A glycine in a helix of the target, the C-terminal region of a Flavobacterium TonB protein, leaves an opening among larger side chains. In the starting minibinder, two aromatic rings rest against it, while the binder's first strand pairs with a target strand. All structures and binding outcomes here are computed predictions, not laboratory measurements.

Target: MKVLFCVLLVNISIFGYCQESTRDTIYKIDDVDIKPEFPGGMEKFGRFMVKNFRFPDERIKGKVISVFVIEKDGYISEIEIIQDAGYGTGEEYTRVLKKSPKWKPGKKNGSPVRTKYMLPLNLNREIHINGNNR

Starting binder: MEVEEILEKFKEKTKEYDVKNIIYFKDGDDYKFYMVTEEEDEDDEDEYYEVLYRLYIDDDGDVEVEKIEKIK

Predicted complex (target, then binder):
Amino acid sequence: MKVLFCVLLVNISIFGYCQESTRDTIYKIDDVDIKPEFPGGMEKFGRFMVKNFRFPDERIKGKVISVFVIEKDGYISEIEIIQDAGYGTGEEYTRVLKKSPKWKPGKKNGSPVRTKYMLPLNLNREIHINGNNR
Amino acid sequence: MEVEEILEKFKEKTKEYDVKNIIYFKDGDDYKFYMVTEEEDEDDEDEYYEVLYRLYIDDDGDVEVEKIEKIK
């Protein structure tokens, strides 16, 4: 969190940092009334992900876990990769998430809220090599 | 059904495809599975393209391989 320590000396020239940072609670996904969701549903999220995700290495097999915030306006922020599958897959997951369209935001008591989302992806490149000569 | 068992069923069902990658994730109580293949154009002997499929277990417990679109 960026902090604003000069606020108490503020005149018109120096405003409190509260204008530049969010102070709103980030809700756990289980604590909201309506969960955030990719536009068109999570089936569309899967299509978006697989079409955009680049597999730079044929040995990729594993789980990449992201944690991010769905903001009140539906945009993704604060992306963190808490488990990586190697070969740059964490960076790739982050890159693709940054291309995401707006989500439907989570809601609490009828109002959009910031919601933390944890989303593991399981990646496997070339599960089948049939043909004996490969 | 455990994910490992589901994956084994998919592996058997898709063994004749040239699978390039699979991505899957949990959505609620179910998993969503997506597969990309490389396929050769029979009309143009040196042309290849990629196809996106959705893989799922239907209500009867059977593996389904649903073609979504040609992507490359």

Each mutant is built from and compared with the best design so far, called the reference.

## Mutant 1: K72R

K72R is classed as affinity-enhancing in the prediction and becomes the reference. Neither lysine nor arginine makes steady target contact from this terminal loop position, so local contacts do not explain the gain. Elsewhere, binder Asn21 now meets target Arg125, and binder Tyr34 meets target Arg47.

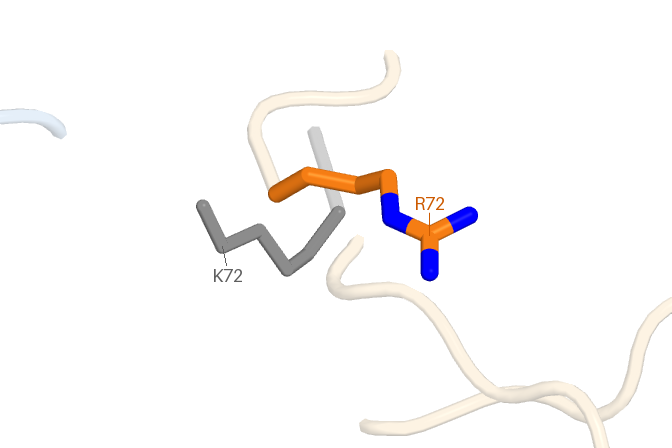
K72R, with the old side chain gray and the new one orange; target residues, otherwise blue, are too distant to draw. Only one of the repeated predictions is pictured each time, with dashes for its possible hydrogen bonds; the discussion ignores those that don't recur across predictions.

## Mutant 2: Y34E

With Y34E, binding would probably be severely compromised. On the binder's second strand, Tyr34 hydrogen-bonds to the backbone of target Glu43 and covers Gly46, Arg47 and Val50. Glutamate still touches those three, but loses the bond and brings a negative charge near Glu43, which likely repels it.

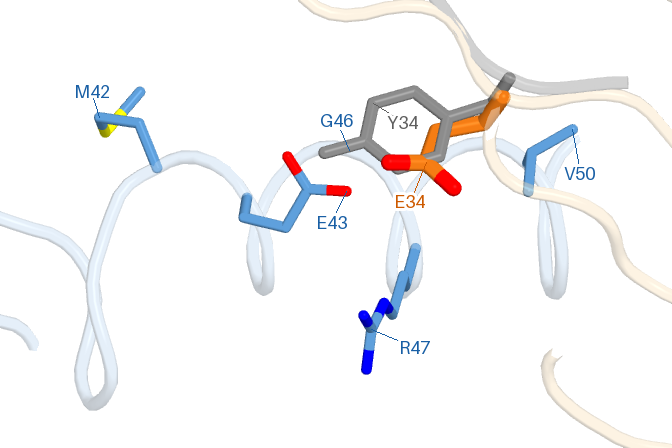
Y34E beside target Met42, Glu43, Gly46, Arg47 and Val50.

## Mutant 3: K20Y

The binder carrying K20Y underperforms the reference in predicted binding. This first-strand position keeps its backbone hydrogen bonds to target Arg125 and Glu126, and the ring adds packing against Arg125. The contacts offer no clear reason for the decline.

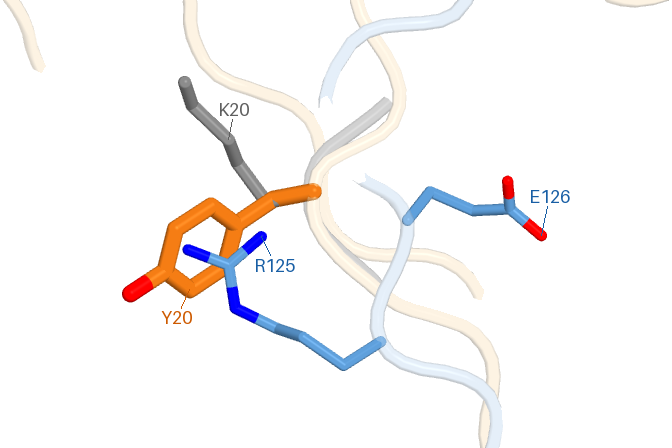
K20Y beside target Arg125 and Glu126.

## Mutant 4: E2D, K20L

If E2D and K20L are made, the binder is expected to bind better, and both are kept. Loop position 2 has no steady target contact either way. Leu20 only grazes target Asn124, Arg125 and Arg134, without lysine's backbone bonds, so the gain is unexplained and cannot be assigned to either edit.

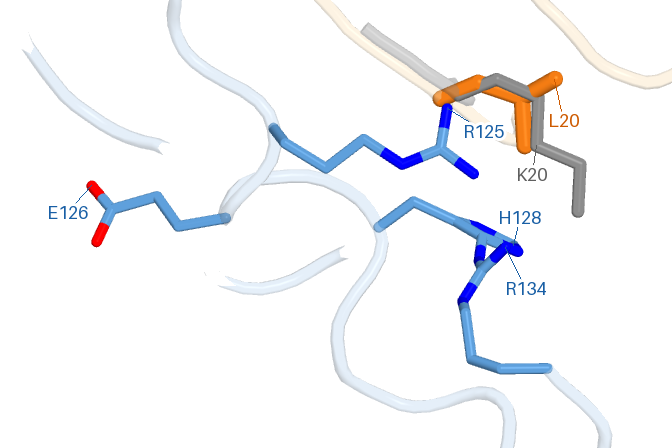
K20L near target Arg125, Glu126, His128 and Arg134.

## Mutant 5: F25I, L52Y, I68N, R72W

The combination of F25I, L52Y, I68N and R72W is predicted to be strongly affinity-reducing. In the reference, binder Phe25 nestles among target Met42, Phe45, Gly46, Leu119 and Leu121. Binder Leu52 and Ile68 lean on target Arg47, and binder Arg72 on target Arg54. The mutant cannot be placed reliably, so disrupted nonpolar packing is only a plausible cause.

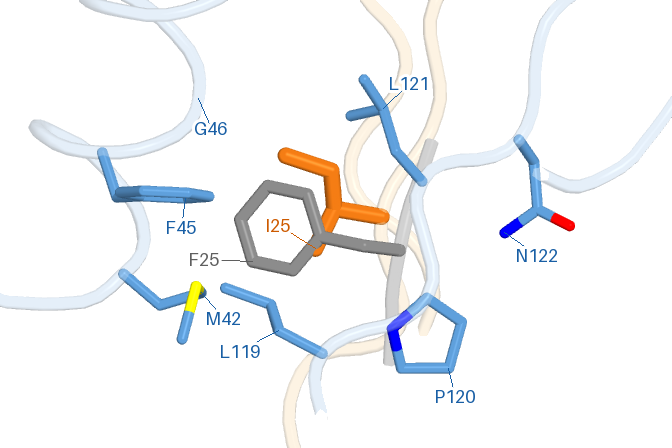
F25I with target Met42, Phe45, Gly46 and Leu119 through Asn122.

## Mutant 6: I6L, I23V, T37S, V63L

With I6L, I23V, T37S and V63L, binding would probably improve, and all four enter the reference. Only position 23, on the first strand, steadily touches the target. Valine retains isoleucine's contacts with target Val50, Phe55, Leu121 and Leu123 but no longer reaches Phe53. This nonpolar patch apparently accepts a smaller branched residue, although any of the edits could supply the gain.

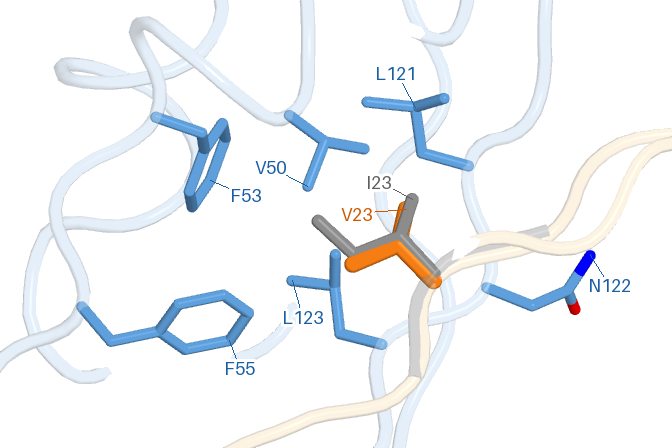
I23V among target Val50, Phe53, Phe55, Leu121, Asn122 and Leu123.

## Mutant 7: L7A, K32R, E38R, E69P

Carrying L7A, K32R, E38R and E69P, the binder falls far below the reference in modelled binding. It shifts position, with Ala7 in its helix meeting target Ile129, while Arg32 preserves the contact with target Glu43. Salt bridges from binder Glu38 to target Arg134 and from binder Glu69 to target Lys51 disappear. Their loss may contribute, as may proline's poor fit in the fourth strand.

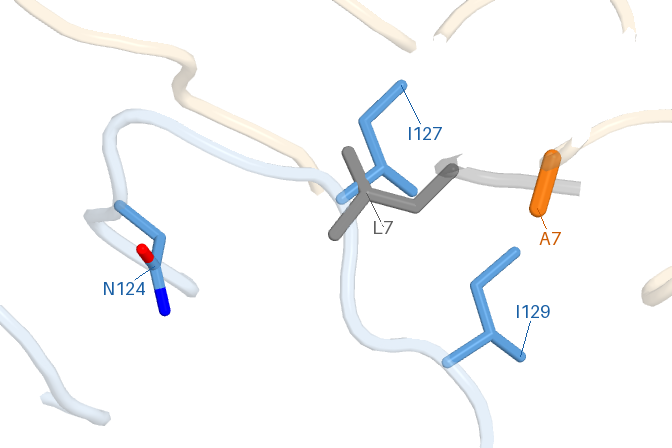
L7A near target Asn124, Ile127 and Ile129.

## Mutant 8: I22V, K26R, D27Q, K32A

If I22V, K26R, D27Q and K32A are made, the binder is expected to bind far worse. On its first strand, Val22 keeps the backbone pairing with target Asn124, Arg26 makes no steady contact, and Gln27 adds a hydrogen bond to target Met42. However, Ala32 no longer reaches target Glu43, and binder Phe25 loses target Met42 and Leu119, suggesting a looser fit around the target helix.

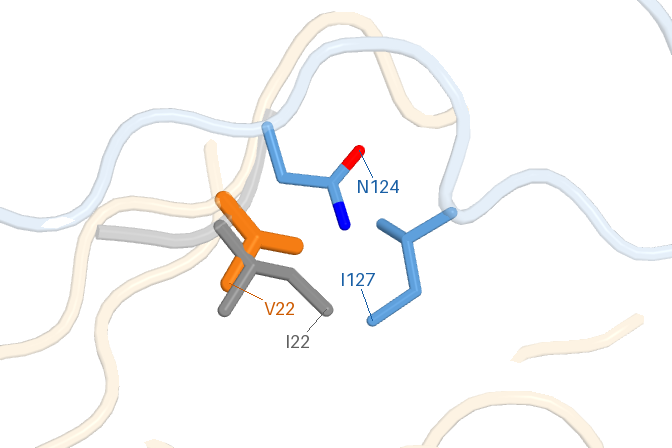
I22V beside target Asn124 and Ile127.

## Mutant 9: F25Y, L52P

F25Y with L52P is computed to be strongly affinity-reducing. Binder Tyr25 hydrogen-bonds to the backbone of target Met42 and Gly46 but gives up packing against Met42 and Leu119. On the third strand, Pro52 loses leucine's contact with target Arg47. Both a hydroxyl in a largely nonpolar pocket and a proline in a sheet could be costly.

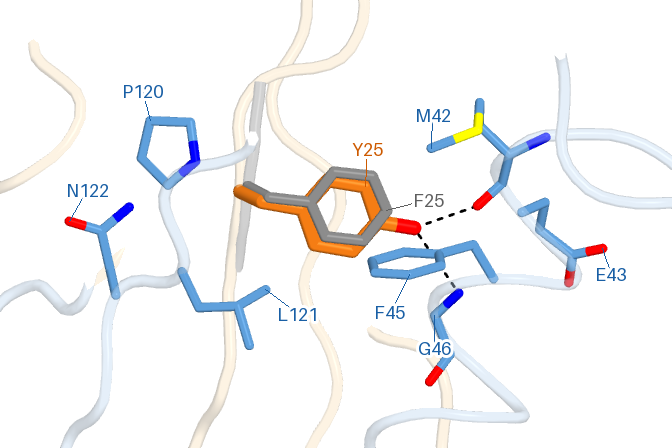
F25Y among target Met42, Glu43, Phe45, Gly46 and Pro120 through Asn122.

## Mutant 10: K32T

With K32T alone, binding would probably be greatly weakened. Binder Lys32 reaches from the second strand to target Glu43, whereas threonine makes no steady contact. Binder Tyr34 gains packing against Glu43, but Phe25 loses target Leu119. A long, positive side chain seems to suit this acidic neighbour, consistent with the earlier mutant containing Ala32.

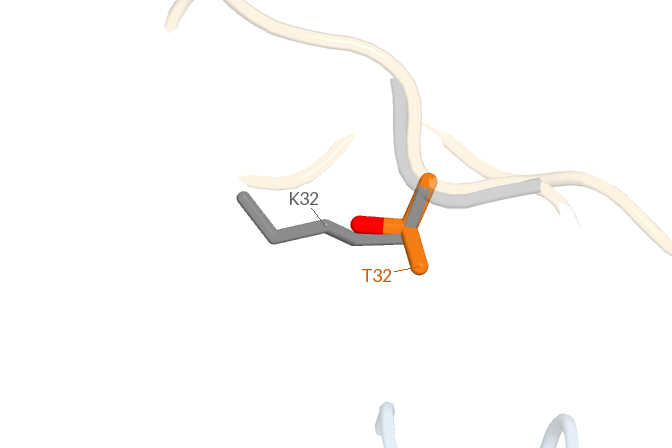
K32T, with the old binder overlaid on the new pose and no target residue near enough to draw.

## Mutant 11: L7E, K11R, Y24A, L52F

The binder bearing L7E, K11R, Y24A and L52F trails the reference by a wide margin in predicted binding. Beforehand, binder Leu7 brushes target Asn124, Lys11 forms a salt bridge with target Glu126, Tyr24 pairs with target Asn122, and Leu52 rests on target Arg47 and Val50. No dependable arrangement emerges for the mutant, leaving the cause unresolved.

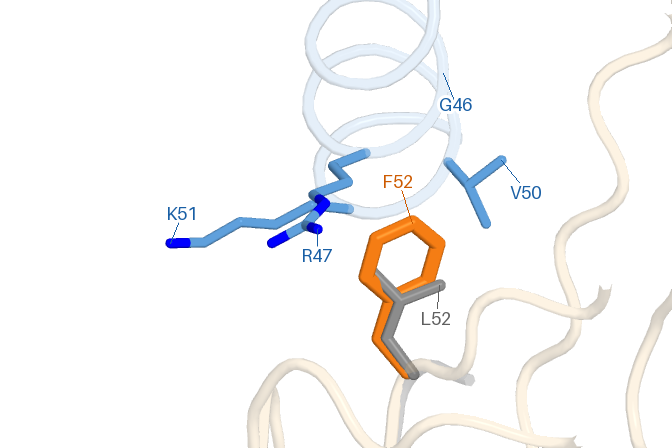
L52F overlaid on the earlier design's pose, beside target Gly46, Arg47, Val50 and Lys51.

## Mutant 12: E38W

If E38W is made, the binder is expected to bind about equally well, and the reference stays. This second-strand position exchanges a salt bridge with target Arg134 for packing against His128. The two may be worth about the same, or neither of these loop contacts may matter much.

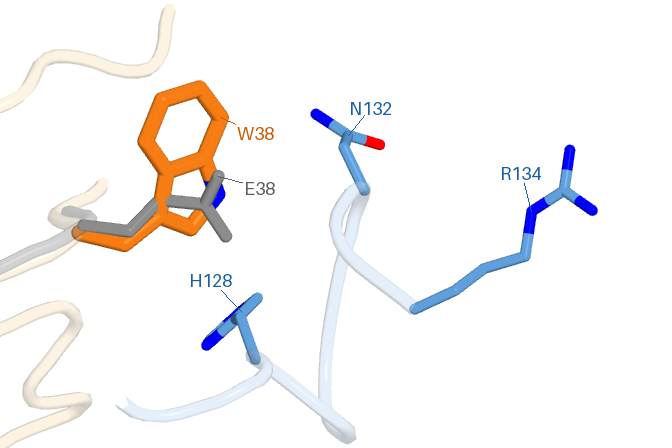
E38W near target His128, Asn132 and Arg134.

## Mutant 13: Y24Q

Y24Q is classed as strongly affinity-reducing in the prediction. Like tyrosine, binder Gln24 pairs backbone to backbone with target Asn122 and lies against it, so the contacts hardly account for the drop. The ring may provide a broader surface or help hold the first strand in shape.

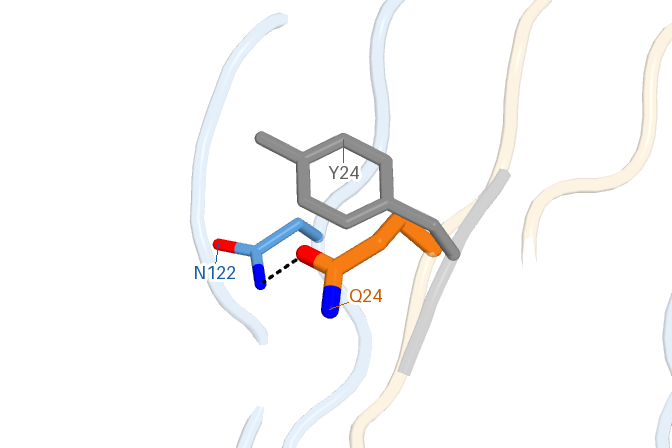
Y24Q beside target Asn122.

## Mutant 14: N21K, F25Y

With N21K and F25Y, binding would probably suffer heavily. Binder Lys21 gives up asparagine's contact with target Arg125 and hydrogen-bonds to the backbone of Val50 and Phe53. Binder Tyr25 again trades packing against target Met42 and Leu119 for hydrogen bonds. Its presence in two much poorer mutants casts suspicion on the hydroxyl, though F25Y is never tested alone.

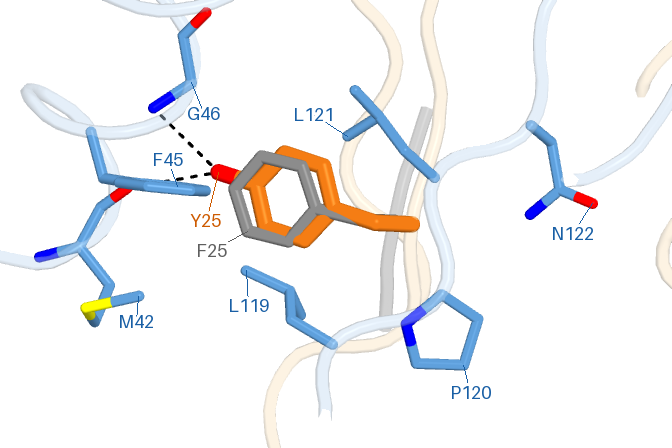
F25Y with target Met42, Phe45, Gly46 and Leu119 through Asn122.

## Mutant 15: L20Q, N21Q, I22H, Y24N

Carrying L20Q, N21Q, I22H and Y24N, the binder greatly underperforms the reference in modelled binding. In the current reference, binder Leu20 and Ile22 pair with the backbone of target Glu126 and Asn124, and both pairings vanish. Gln21 bonds to the backbone of target Val50 and Phe53, while Asn24 stays paired with target Asn122. Together these polar residues may partly unzip the paired strands.

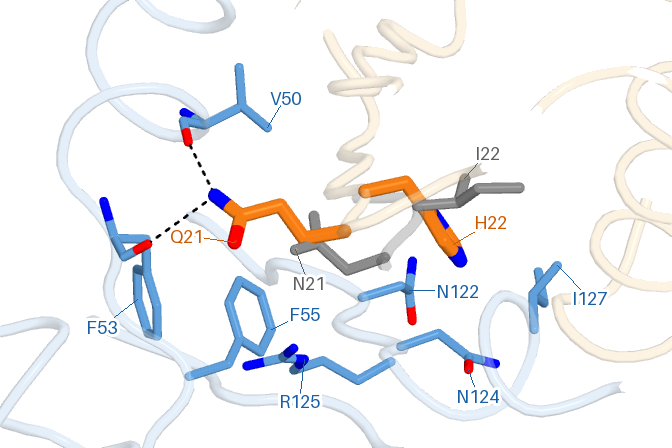
N21Q and I22H among target Val50, Phe53, Phe55, Asn122, Asn124, Arg125 and Ile127.

## Mutant 16: L20Y, Y34W

If L20Y and Y34W are made, the binder is expected to bind about as well as the reference, and neither is kept. Binder Tyr20 adds packing against target Glu126 and His128 and a hydrogen bond to the latter. Binder Trp34 still covers target Gly46 and Val50 but loses Arg47 and the bond to Glu43. Gains and losses may cancel.

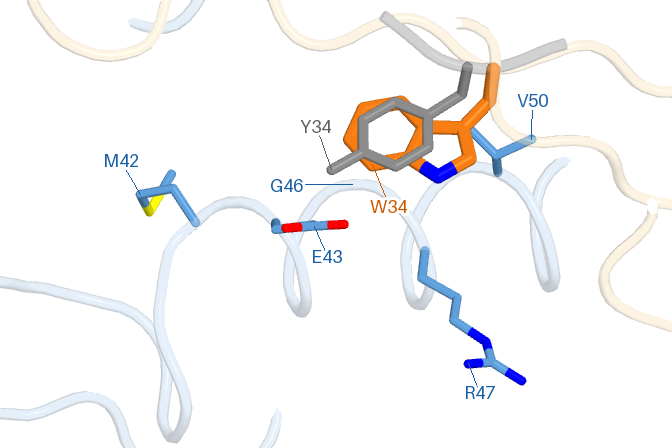
Y34W beside target Met42, Glu43, Gly46, Arg47 and Val50.

## What the target wants

The best design is mutant 6, which carries E2D, I6L, K20L, I23V, T37S, V63L and K72R. It is predicted to bind far better than the start, with a confidently modelled interface.

Final binder: MDVEELLEKFKEKTKEYDVLNIVYFKDGDDYKFYMVSEEEDEDDEDEYYEVLYRLYIDDDGDLEVEKIEKIR

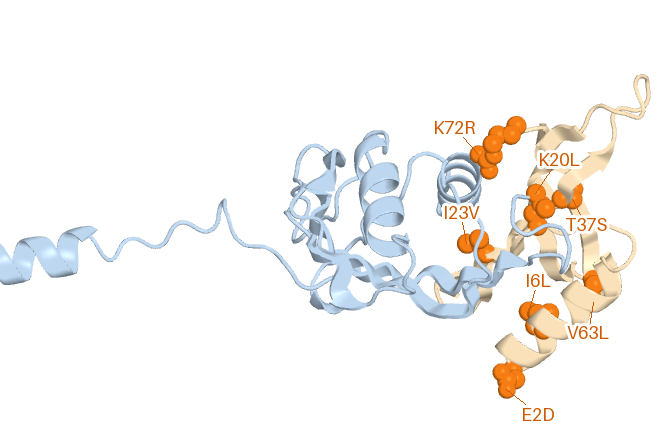
The final complex, with the target pale blue, the binder pale orange and side chains that differ from the start as orange spheres.

The predictions favor a binder strand whose positions 20, 22 and 24 pair with the backbone of target Glu126, Asn124 and Asn122. Leucine, isoleucine and tyrosine serve there, and the tyrosine side chain appears to matter beyond the pairing itself. Nonpolar packing comes from a branched residue at binder position 23, facing target Val50, Phe55, Leu121 and Leu123, and from phenylalanine at 25, beside target Met42, Phe45 and Gly46.

Along the target helix, they favor an aromatic ring at binder position 34 over target Gly46 and a long, positive residue at 32 beside target Glu43. The best design also keeps Leu52 against target Arg47 and Val50 and Glu69 opposite target Lys51, though these are changed only in combinations. Binder position 38 appears more tolerant.

The clearest things to avoid are an acid at binder position 34, a short residue at 32 and loss of the ring at 24. Combined edits also argue against tyrosine at 25, prolines in the sheet and a run of polar residues along the pairing strand, even where new hydrogen bonds form.